# Tuning a nanobody against inosine/xanthosine triphosphatase

The starting design was a 124-residue nanobody modelled against strands and loops of inosine/xanthosine triphosphatase. All structures and binding effects described here were computed, not measured.

Target sequence: MHQVISATTNPAKIQAILQAFEEIFGEGSCHITPVAVESGVPEQPFGSEETRAGARNRVDNARRLHPQADFWVAIEAGIDDDATFSWVVIDNGVQRGEARSGHAAAARRHSRQSPPGRSAWPGDVPLYRY

Starting nanobody, numbered sequentially rather than by an antibody scheme: EVQLVESGGGLVKPGGSLRLSCAASGFTSVPKLMAWFRQAPGKEREFVSAINSIGHTNYADSVKGRFTISRDNAKNSLYLQMNSLRAEDTAVYYCAAAPLNGLDVEDPDTFDYWGQGTLVTVSS

Structure prediction before any mutation:
């Protein structure tokens, strides 16, 4: 059984992580432990680089706290121009994969309430291909 | 007491192959990380390759496509298949292990245990 640390406590992101890992490794193959860690960026990051930095920082902090785990995963949601997106960072102890997903364009910036849900998992995280 | 013992080093001509082995003993559980580092005369110890306990690998750019790291968890052994060897591969090769995952596998400080090294010489 793979021990996976979710560097976010958001339930939709946790479920997205579980679904993606079970798709790769099989049903019942993974245990997700959510942990609260600092991102080192604002709670609503603006732009791709700030959002990416947040995801990286979460994984780094989670890995330092839980070195016995097999994977550390963060999904950080961000906004640039009129679109929402997320960065996903996955670390397996020897390599790190990073991918960005896009979502539908935001209708109004001031109406944003929350980051993207479980559908934000990018299909193209190159670290985990079989 | 944890011990790592390398073997398989020797003299080989350019373009040749060698297979290094590292026998690990004294661990209470399979180490999360194992790695090969090397040190050429007058140079700092440098990362060659790492492998985690479930088989994921990382390679230094200078050896990608020529070297293959592997491990056998049942035998607690680490291997390095070195192909297409070049003069710049001449070095003492060290086996390293960590019980826990560290922050940077390319950093020697990530690894708690080290072997004594085995010399690989690539020369005409």
């Amino acid at each position: 059984m793979h021990q996976v640390i979710s560097a976010t406590t958001n339930p939709a992101k946790i479920q997205a992580i579980l679904q993606a890992f079970e798709e790769i490794f099989g049903e019942g193959s993974c245990h997700i432990t959510p942990v609260a860690v600092e991102s080192g960026v604002p709670e609503q990051p603006f732009g791709s680089e700030e959002t990416r930095a947040g995801a990286r920082n979460r994984v780094d902090n989670a890995r330092r706290l839980h070195p016995q785990a097999d994977f550390w995963v963060a999904i950080e949601a961000g906004i640039d121009d009129d679109a929402t997106f997320s960065w996903v960072v996955i670390d397996n102890g020897v390599q790190r994969g990073e991918a960005r997903s896009g979502h539908a364009a935001a209708a109004r910036r001031h109406s944003r309430q929350s980051p993207p849900g479980r559908s934000a998992w990018p299909g193209d995280v190159p670290l985990y291909r079989y | 007491e944890v011990q790592l013992v390398e073997s398989g080093g020797g003299l080989v001509k350019p373009g040749g192959s060698l297979r290094l082995s590292c026998a690990a003993s004294g661990f209470t559980s399979v180490p999360k990380l194992m790695a090969w580092f090397r040190q050429a005369p007058g140079k700092e110890r440098e990362f060659v390759s790492a492998i985690n306990s479930i088989g994921h690998t990382n390679y230094a750019d200078s050896v990608k496509g020529r070297f293959t790291i592997s491990r056998d968890n049942a035998k607690n052994s680490l291997y390095l298949q070195m192909n297409s060897l070049r003069a710049e591969d001449t070095a003492v090769y060290y086996c390293a292990a960590a019980p826990l995952n560290g922050l940077d596998v390319e950093d020697p400080d990530t690894f708690d245990y080290w072997g004594q090294g085995t010399l690989v010489t690539v020369s005409s």

In CDR1, Lys32 formed a salt bridge with target Asp70. CDR2 laid Ile54 and His56 against target Phe71, while its Asn52 and Asn58 hydrogen-bonded to the target backbone at Asn92 and Val94. CDR3 residues Leu100 to Leu103 covered the target around Arg63, Pro67 and Trp72.

## 1. Ala50 to Gly

With Ala50 changed to Gly, predicted engagement with the target faded. This CDR2 alanine had only grazed target Val94, yet the mutant could not be placed reliably. So slight a contact hardly explains the loss.

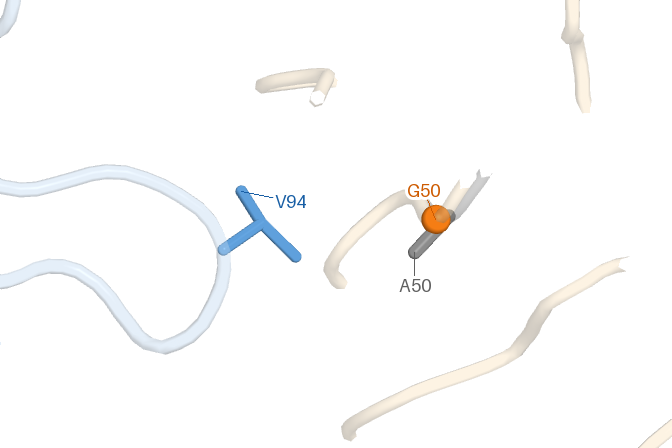
Ala50 to Gly near target Val94, with the old side chain gray, the new one orange and target residues blue. The close-ups each come from a single predicted structure, whose polar contacts are dashed; the text counts only contacts that most of the models share.

## 2. Ile54 to Leu

Introduced into the starting design, Ile54 to Leu produced no net change in predicted binding. Leucine kept the packing against target His2 and Phe71 and also reached Asp70, apparently to little effect. Isoleucine stayed.

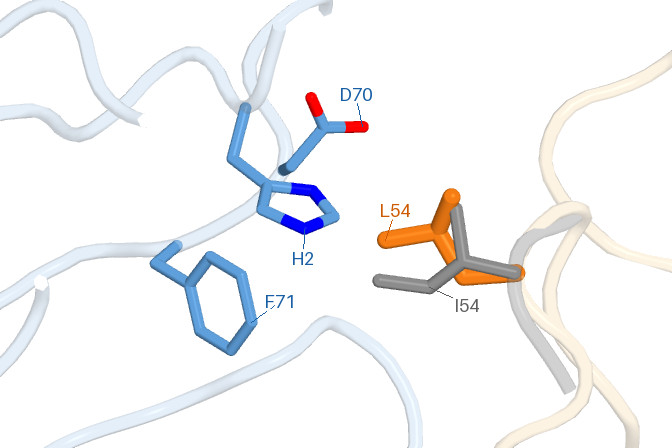
Ile54 to Leu beside target His2, Asp70 and Phe71.

## 3. Gly102 to Asn

With Gly102 to Asn in place, modelled binding was weaker than for the starting design. The glycine backbone had hydrogen-bonded to target Arg63, and the mutant found no convincing pose. This stretch of CDR3 may need glycine's flexibility or small size.

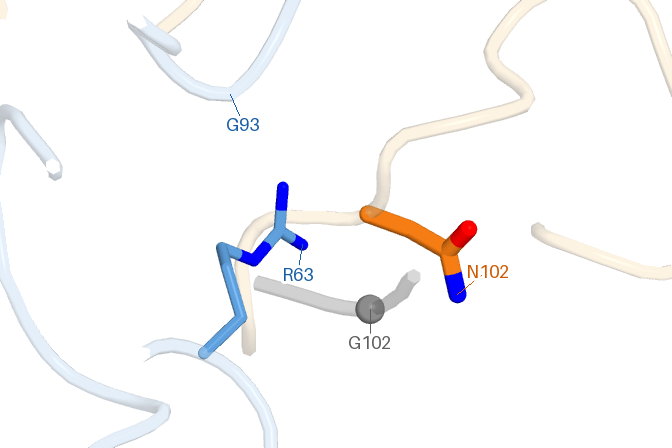
Gly102 to Asn with target Arg63 and Gly93.

## 4. Leu100 to Tyr

The Leu100 to Tyr mutant's predicted hold on the target weakened. Leucine had rested on target Pro67 and Gln68. A bulkier ring may fit poorly there, though no dependable pose emerged to confirm it.

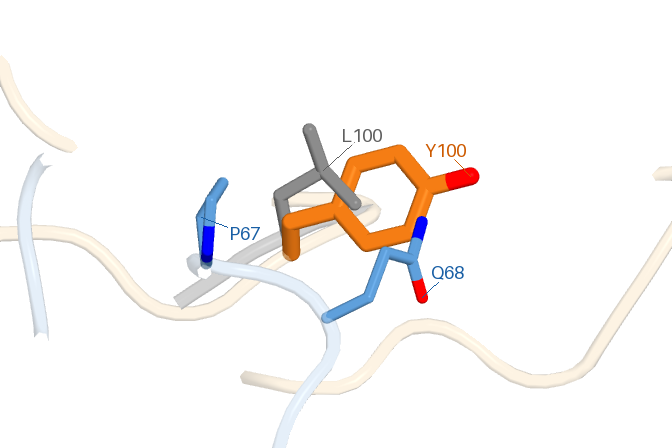
Leu100 to Tyr, overlaid on the earlier design's pose, by target Pro67 and Gln68.

## 5. Ala50 to Met and Ile54 to Val

Together, Ala50 to Met and Ile54 to Val produced a loss in computed binding. The alanine had sat near target Val94 and the isoleucine against His2 and Phe71. The mutant's placement was uncertain, and neither substitution could be blamed alone.

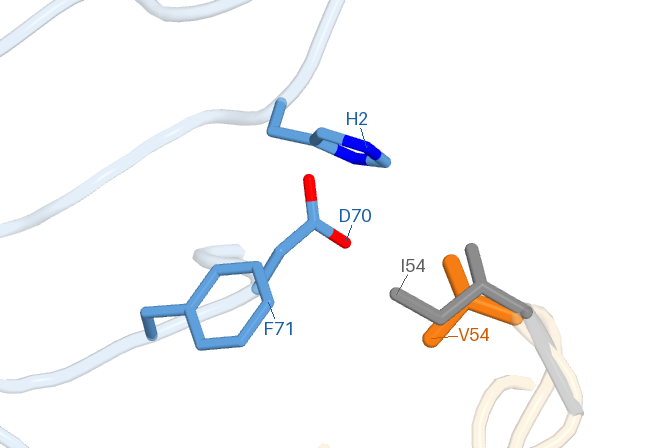
Ile54 to Val, overlaid on the earlier design's pose, by target His2, Asp70 and Phe71.

## 6. His56 to Ser

With His56 changed to Ser, predicted binding was stronger, and this became the best design so far. Histidine had packed against target Phe71 and Asn92, whereas serine hydrogen-bonded to Asn92 and touched Tyr130. A well-placed hydroxyl may have outweighed losses elsewhere, including the bond from binder Lys32 to the target's Gln68 backbone.

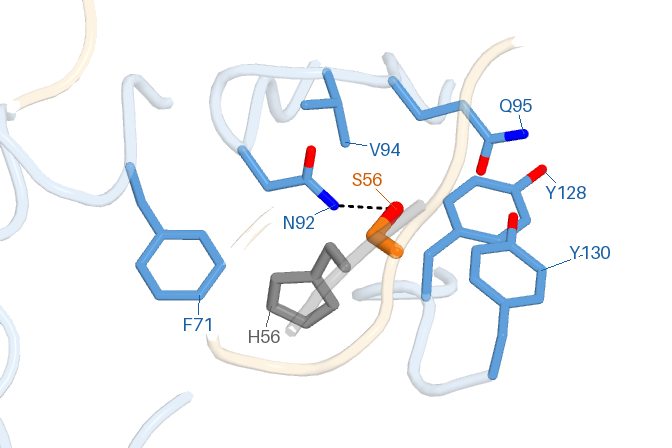
His56 to Ser among target Phe71, Asn92 and Tyr130.

## 7. Asn101 to Trp

On changing Asn101 to Trp, modelled engagement fell sharply. The asparagine had hydrogen-bonded to the backbone of target Ala69, and the mutant had no trustworthy pose. A large indole probably could not reproduce the fit of the compact amide.

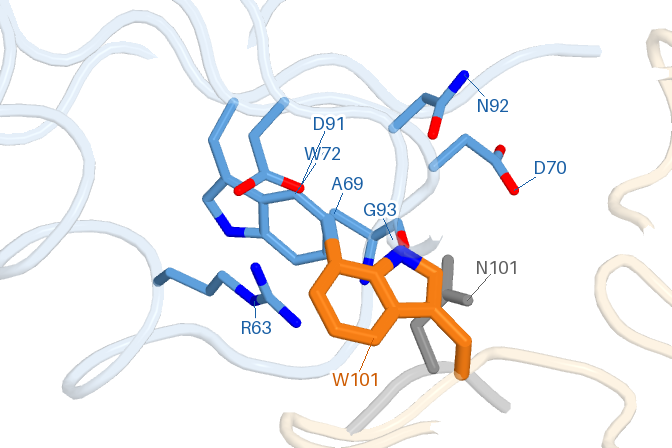
Asn101 to Trp near target Arg63, Ala69 and Trp72.

## 8. Ser56 to Pro

Introduced into the best design so far, Ser56 to Pro produced a large loss in predicted binding and left the pose undetermined. Proline lacks the hydroxyl that could bond to target Asn92, and its ring may also have strained the CDR2 backbone.

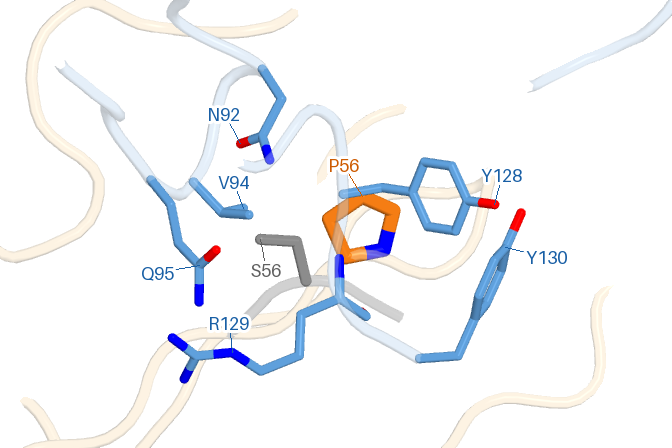
Ser56 to Pro beside target Asn92 and Tyr130.

## 9. Ile54 to Leu and Leu103 to Gly

With Ile54 to Leu and Leu103 to Gly in place, computed binding was far stronger, and both were carried forward. Leu54 touched target His2 and Tyr130 as well as Phe71, which isoleucine had already reached. Position 103 traded packing on target Arg63 and Pro67 for a backbone hydrogen bond to Arg63. Binder Gly102 lost its bond to that arginine, but the Asn101 backbone gained bonds to target Arg63 and Pro67.

Removing a side chain may have let CDR3 settle closer. Leu54 alone had been neutral, which points toward the glycine, but that test preceded Ser56, so the credit belongs to the pair.

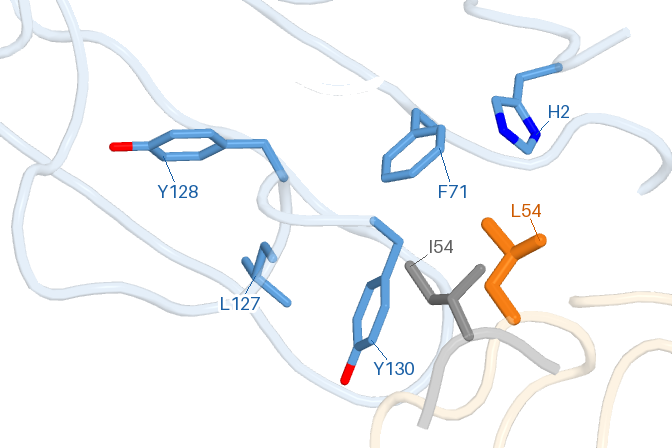
Ile54 to Leu among target His2, Phe71 and Tyr130.

## 10. Leu100 to Met

The Leu100 to Met mutant's predicted engagement faded. Methionine kept contact with target Gln68 but lost Pro67, and new hydrogen bonds elsewhere in CDR3 did not compensate. Branched leucine seemed to match this surface better than either a slender chain or a ring.

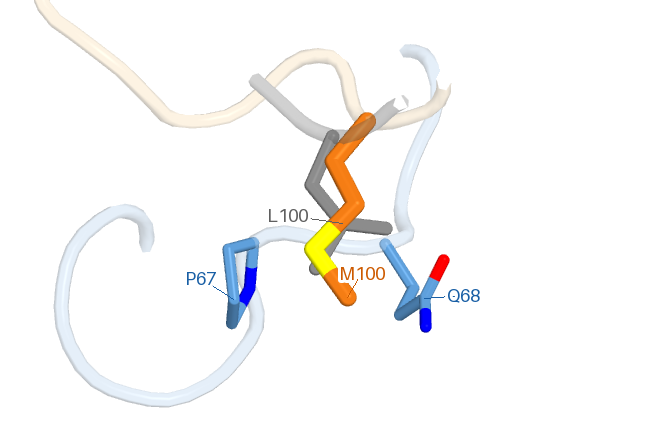
Leu100 to Met against target Pro67 and Gln68.

## 11. Lys32 to Asn

Lys32 to Asn produced a steep loss in modelled binding. Lysine had paired with target Asp70, and without it the nanobody had no clear placement. Asparagine is shorter and uncharged, so the missing salt bridge is the likely cause.

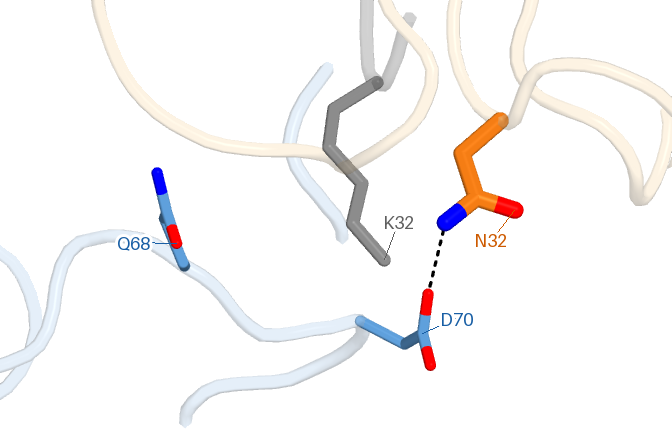
Lys32 to Asn near target Gln68 and Asp70.

## 12. Ser56 to Phe

With Ser56 changed to Phe, predicted binding was stronger than for the best design so far, and the substitution was kept. The hydrogen bond to target Asn92 gave way to packing against target Phe71, Asn92, Gln95 and Trp121, while binder Asn101 added contacts with target Pro67. A nonpolar ring probably suited these partly aromatic surroundings better than serine or the more polar histidine had.

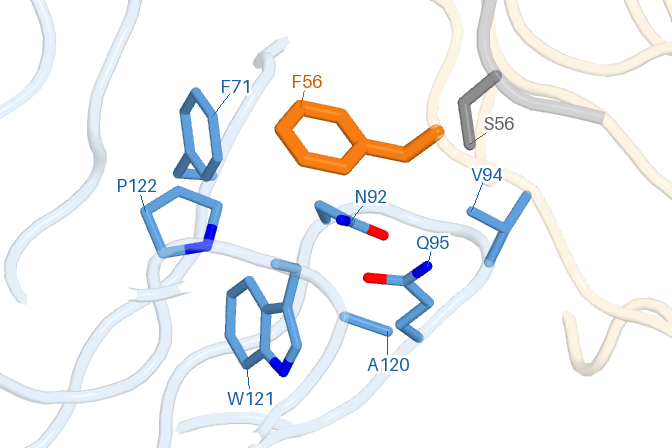
Ser56 to Phe among target Phe71, Asn92, Gln95 and Trp121.

## 13. Lys32 to Asn and Phe56 to Gln

With Lys32 to Asn and Phe56 to Gln combined, expected engagement dropped sharply. The pair removed both the charge facing target Asp70 and the ring against Phe71 and Trp121, and no reliable pose remained. Asn32 had already been very costly alone, so glutamine's share is unknown.

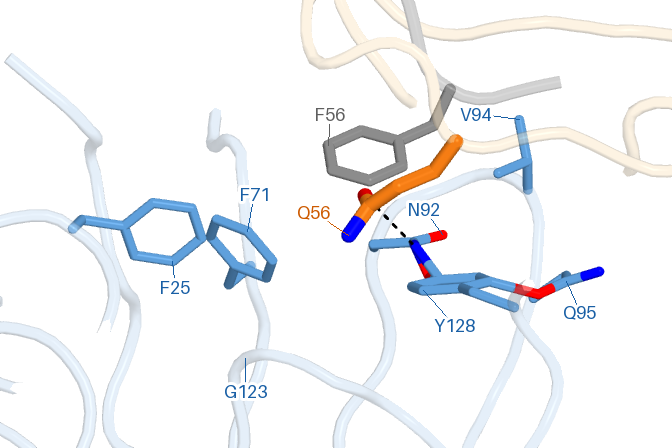
Phe56 to Gln near target Phe71, Asn92 and Gln95.

## 14. Asn101 to Tyr

Introduced into the best design so far, Asn101 to Tyr lowered predicted binding. Tyrosine kept the main-chain bond to target Pro67 and lay against Pro67, Trp72 and Gly93. However, the side-chain bonds to the target's Pro67 and Ala69 backbone disappeared, as did this residue's bond to Arg63. Extra packing was apparently a poor exchange for them.

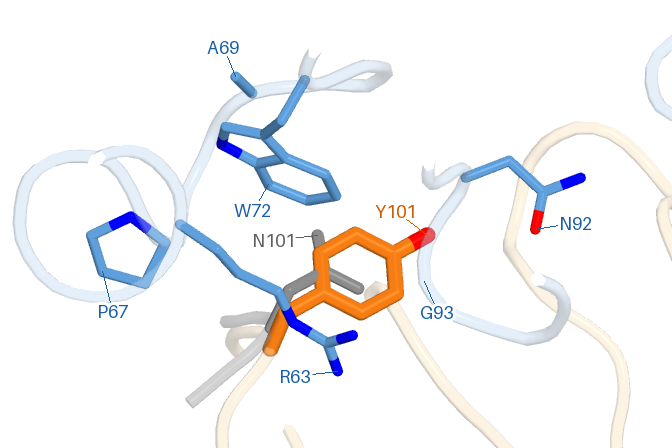
Asn101 to Tyr among target Pro67, Ala69, Trp72 and Gly93.

## 15. Leu100 to Tyr and Gly103 to Leu

With Leu100 to Tyr and Gly103 to Leu in place, computed binding was far weaker. Tyr100 lost touch with target Pro67, and Leu103 leaned on target Arg63 and Arg64 in place of glycine's backbone bond to Arg63. Earlier mutants suggested that either could hurt, but this one did not separate them.

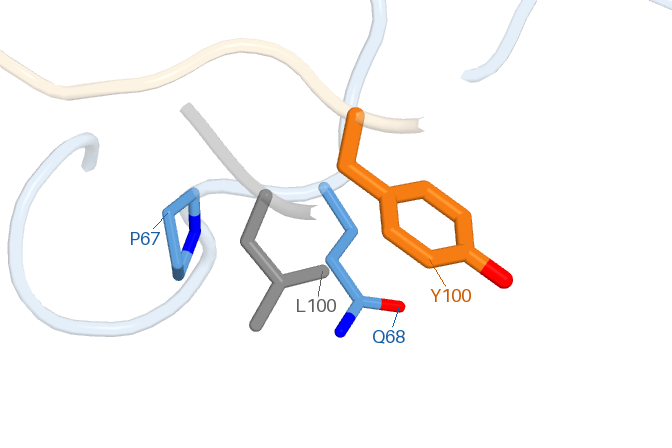
Leu100 to Tyr beside target Pro67 and Gln68.

## 16. Leu54 to Tyr

The Leu54 to Tyr mutant's predicted engagement fell steeply. Tyrosine gained hydrogen bonds to target His2 and Asp70 but lost contact with Phe71, and binder Phe56 parted from target Trp121. The new polar bonds, which compete with water, probably could not repay the lost hydrophobic packing.

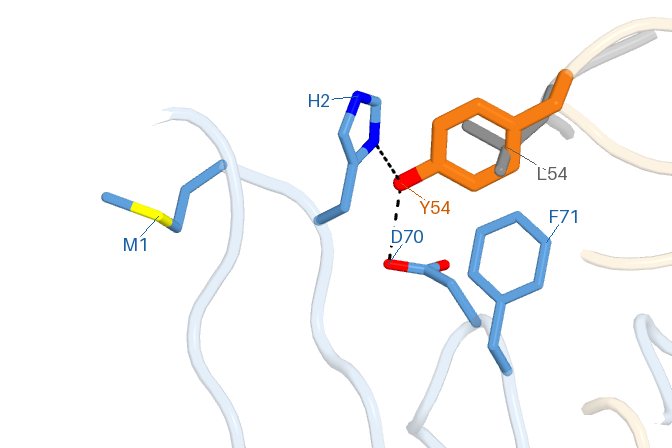
Leu54 to Tyr with target His2, Asp70 and Phe71.

## 17. Asn58 to Val and Asn101 to Trp

Together, Asn58 to Val and Asn101 to Trp produced a large loss in modelled binding. Val58 still touched target Val94 but could not bond to its backbone. Trp101 packed more widely and kept a bond to target Ala69, yet lost the bond to Arg63 and the side-chain bond to Pro67. Lost hydrogen bonds at either position may have been responsible.

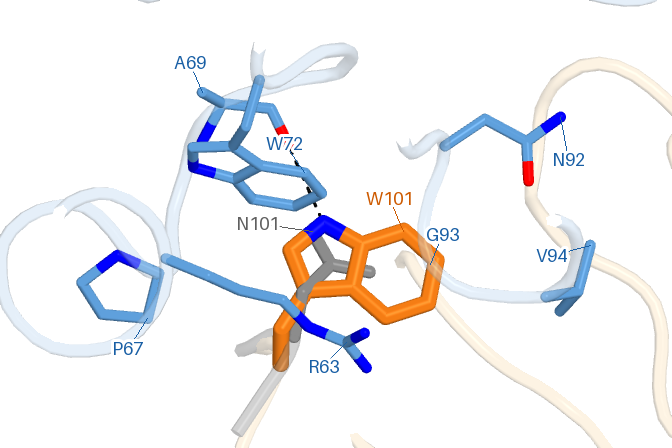
Asn101 to Trp among target Pro67, Ala69, Trp72 and Val94.

## 18. Phe56 to Glu

With Phe56 changed to Glu, predicted binding was far weaker than for the best design so far. Glutamate touched only target Asn92, giving up Phe71, Gln95 and Trp121. It offered neither phenylalanine's packing nor serine's hydrogen bond, and its charge was probably costly to bury.

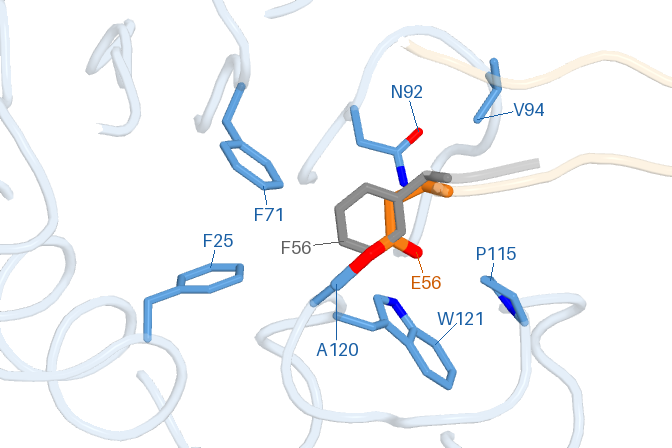
Phe56 to Glu near target Phe71, Asn92 and Trp121.

## The final design and what the target favors

The best design overall was mutant 12, carrying Ile54 to Leu, His56 to Phe and Leu103 to Gly. Its interface was modelled with confidence, and its predicted binding was far stronger than at the start.

Final sequence: EVQLVESGGGLVKPGGSLRLSCAASGFTSVPKLMAWFRQAPGKEREFVSAINSLGFTNYADSVKGRFTISRDNAKNSLYLQMNSLRAEDTAVYYCAAAPLNGGDVEDPDTFDYWGQGTLVTVSS

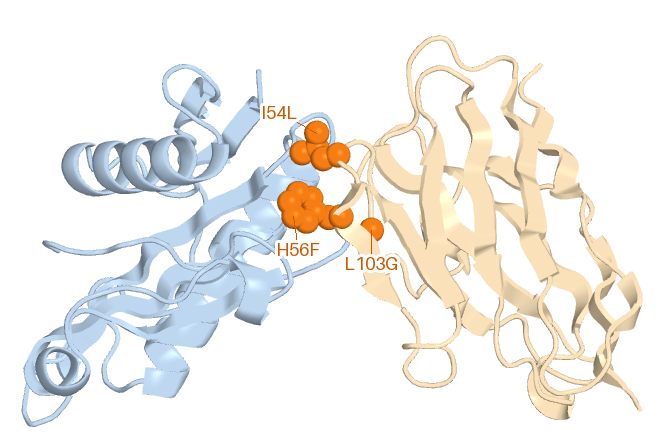
The final complex, with the target pale blue, the binder pale orange and side chains that differ from the start as orange spheres.

The predictions favor hydrophobic CDR2 side chains around target Phe71, with leucine at binder position 54 and phenylalanine at 56, reaching target Trp121. They also favor a long, positive side chain at 32 opposite target Asp70. In CDR3 they prefer leucine at 100 against target Pro67, asparagine at 101 bonding to the target backbone, and glycines at 102 and probably 103, near target Arg63. Binder Asn52 and Asn58 bond to the target backbone too, though neither was tested alone.

The predictions argue against removing the charge at binder position 32, against proline or glutamate at 56, and against glycine at 50. Aromatic rings were disfavored at 54, 100 and 101, even where they added contacts, and of the positions tried, only 56 rewarded one.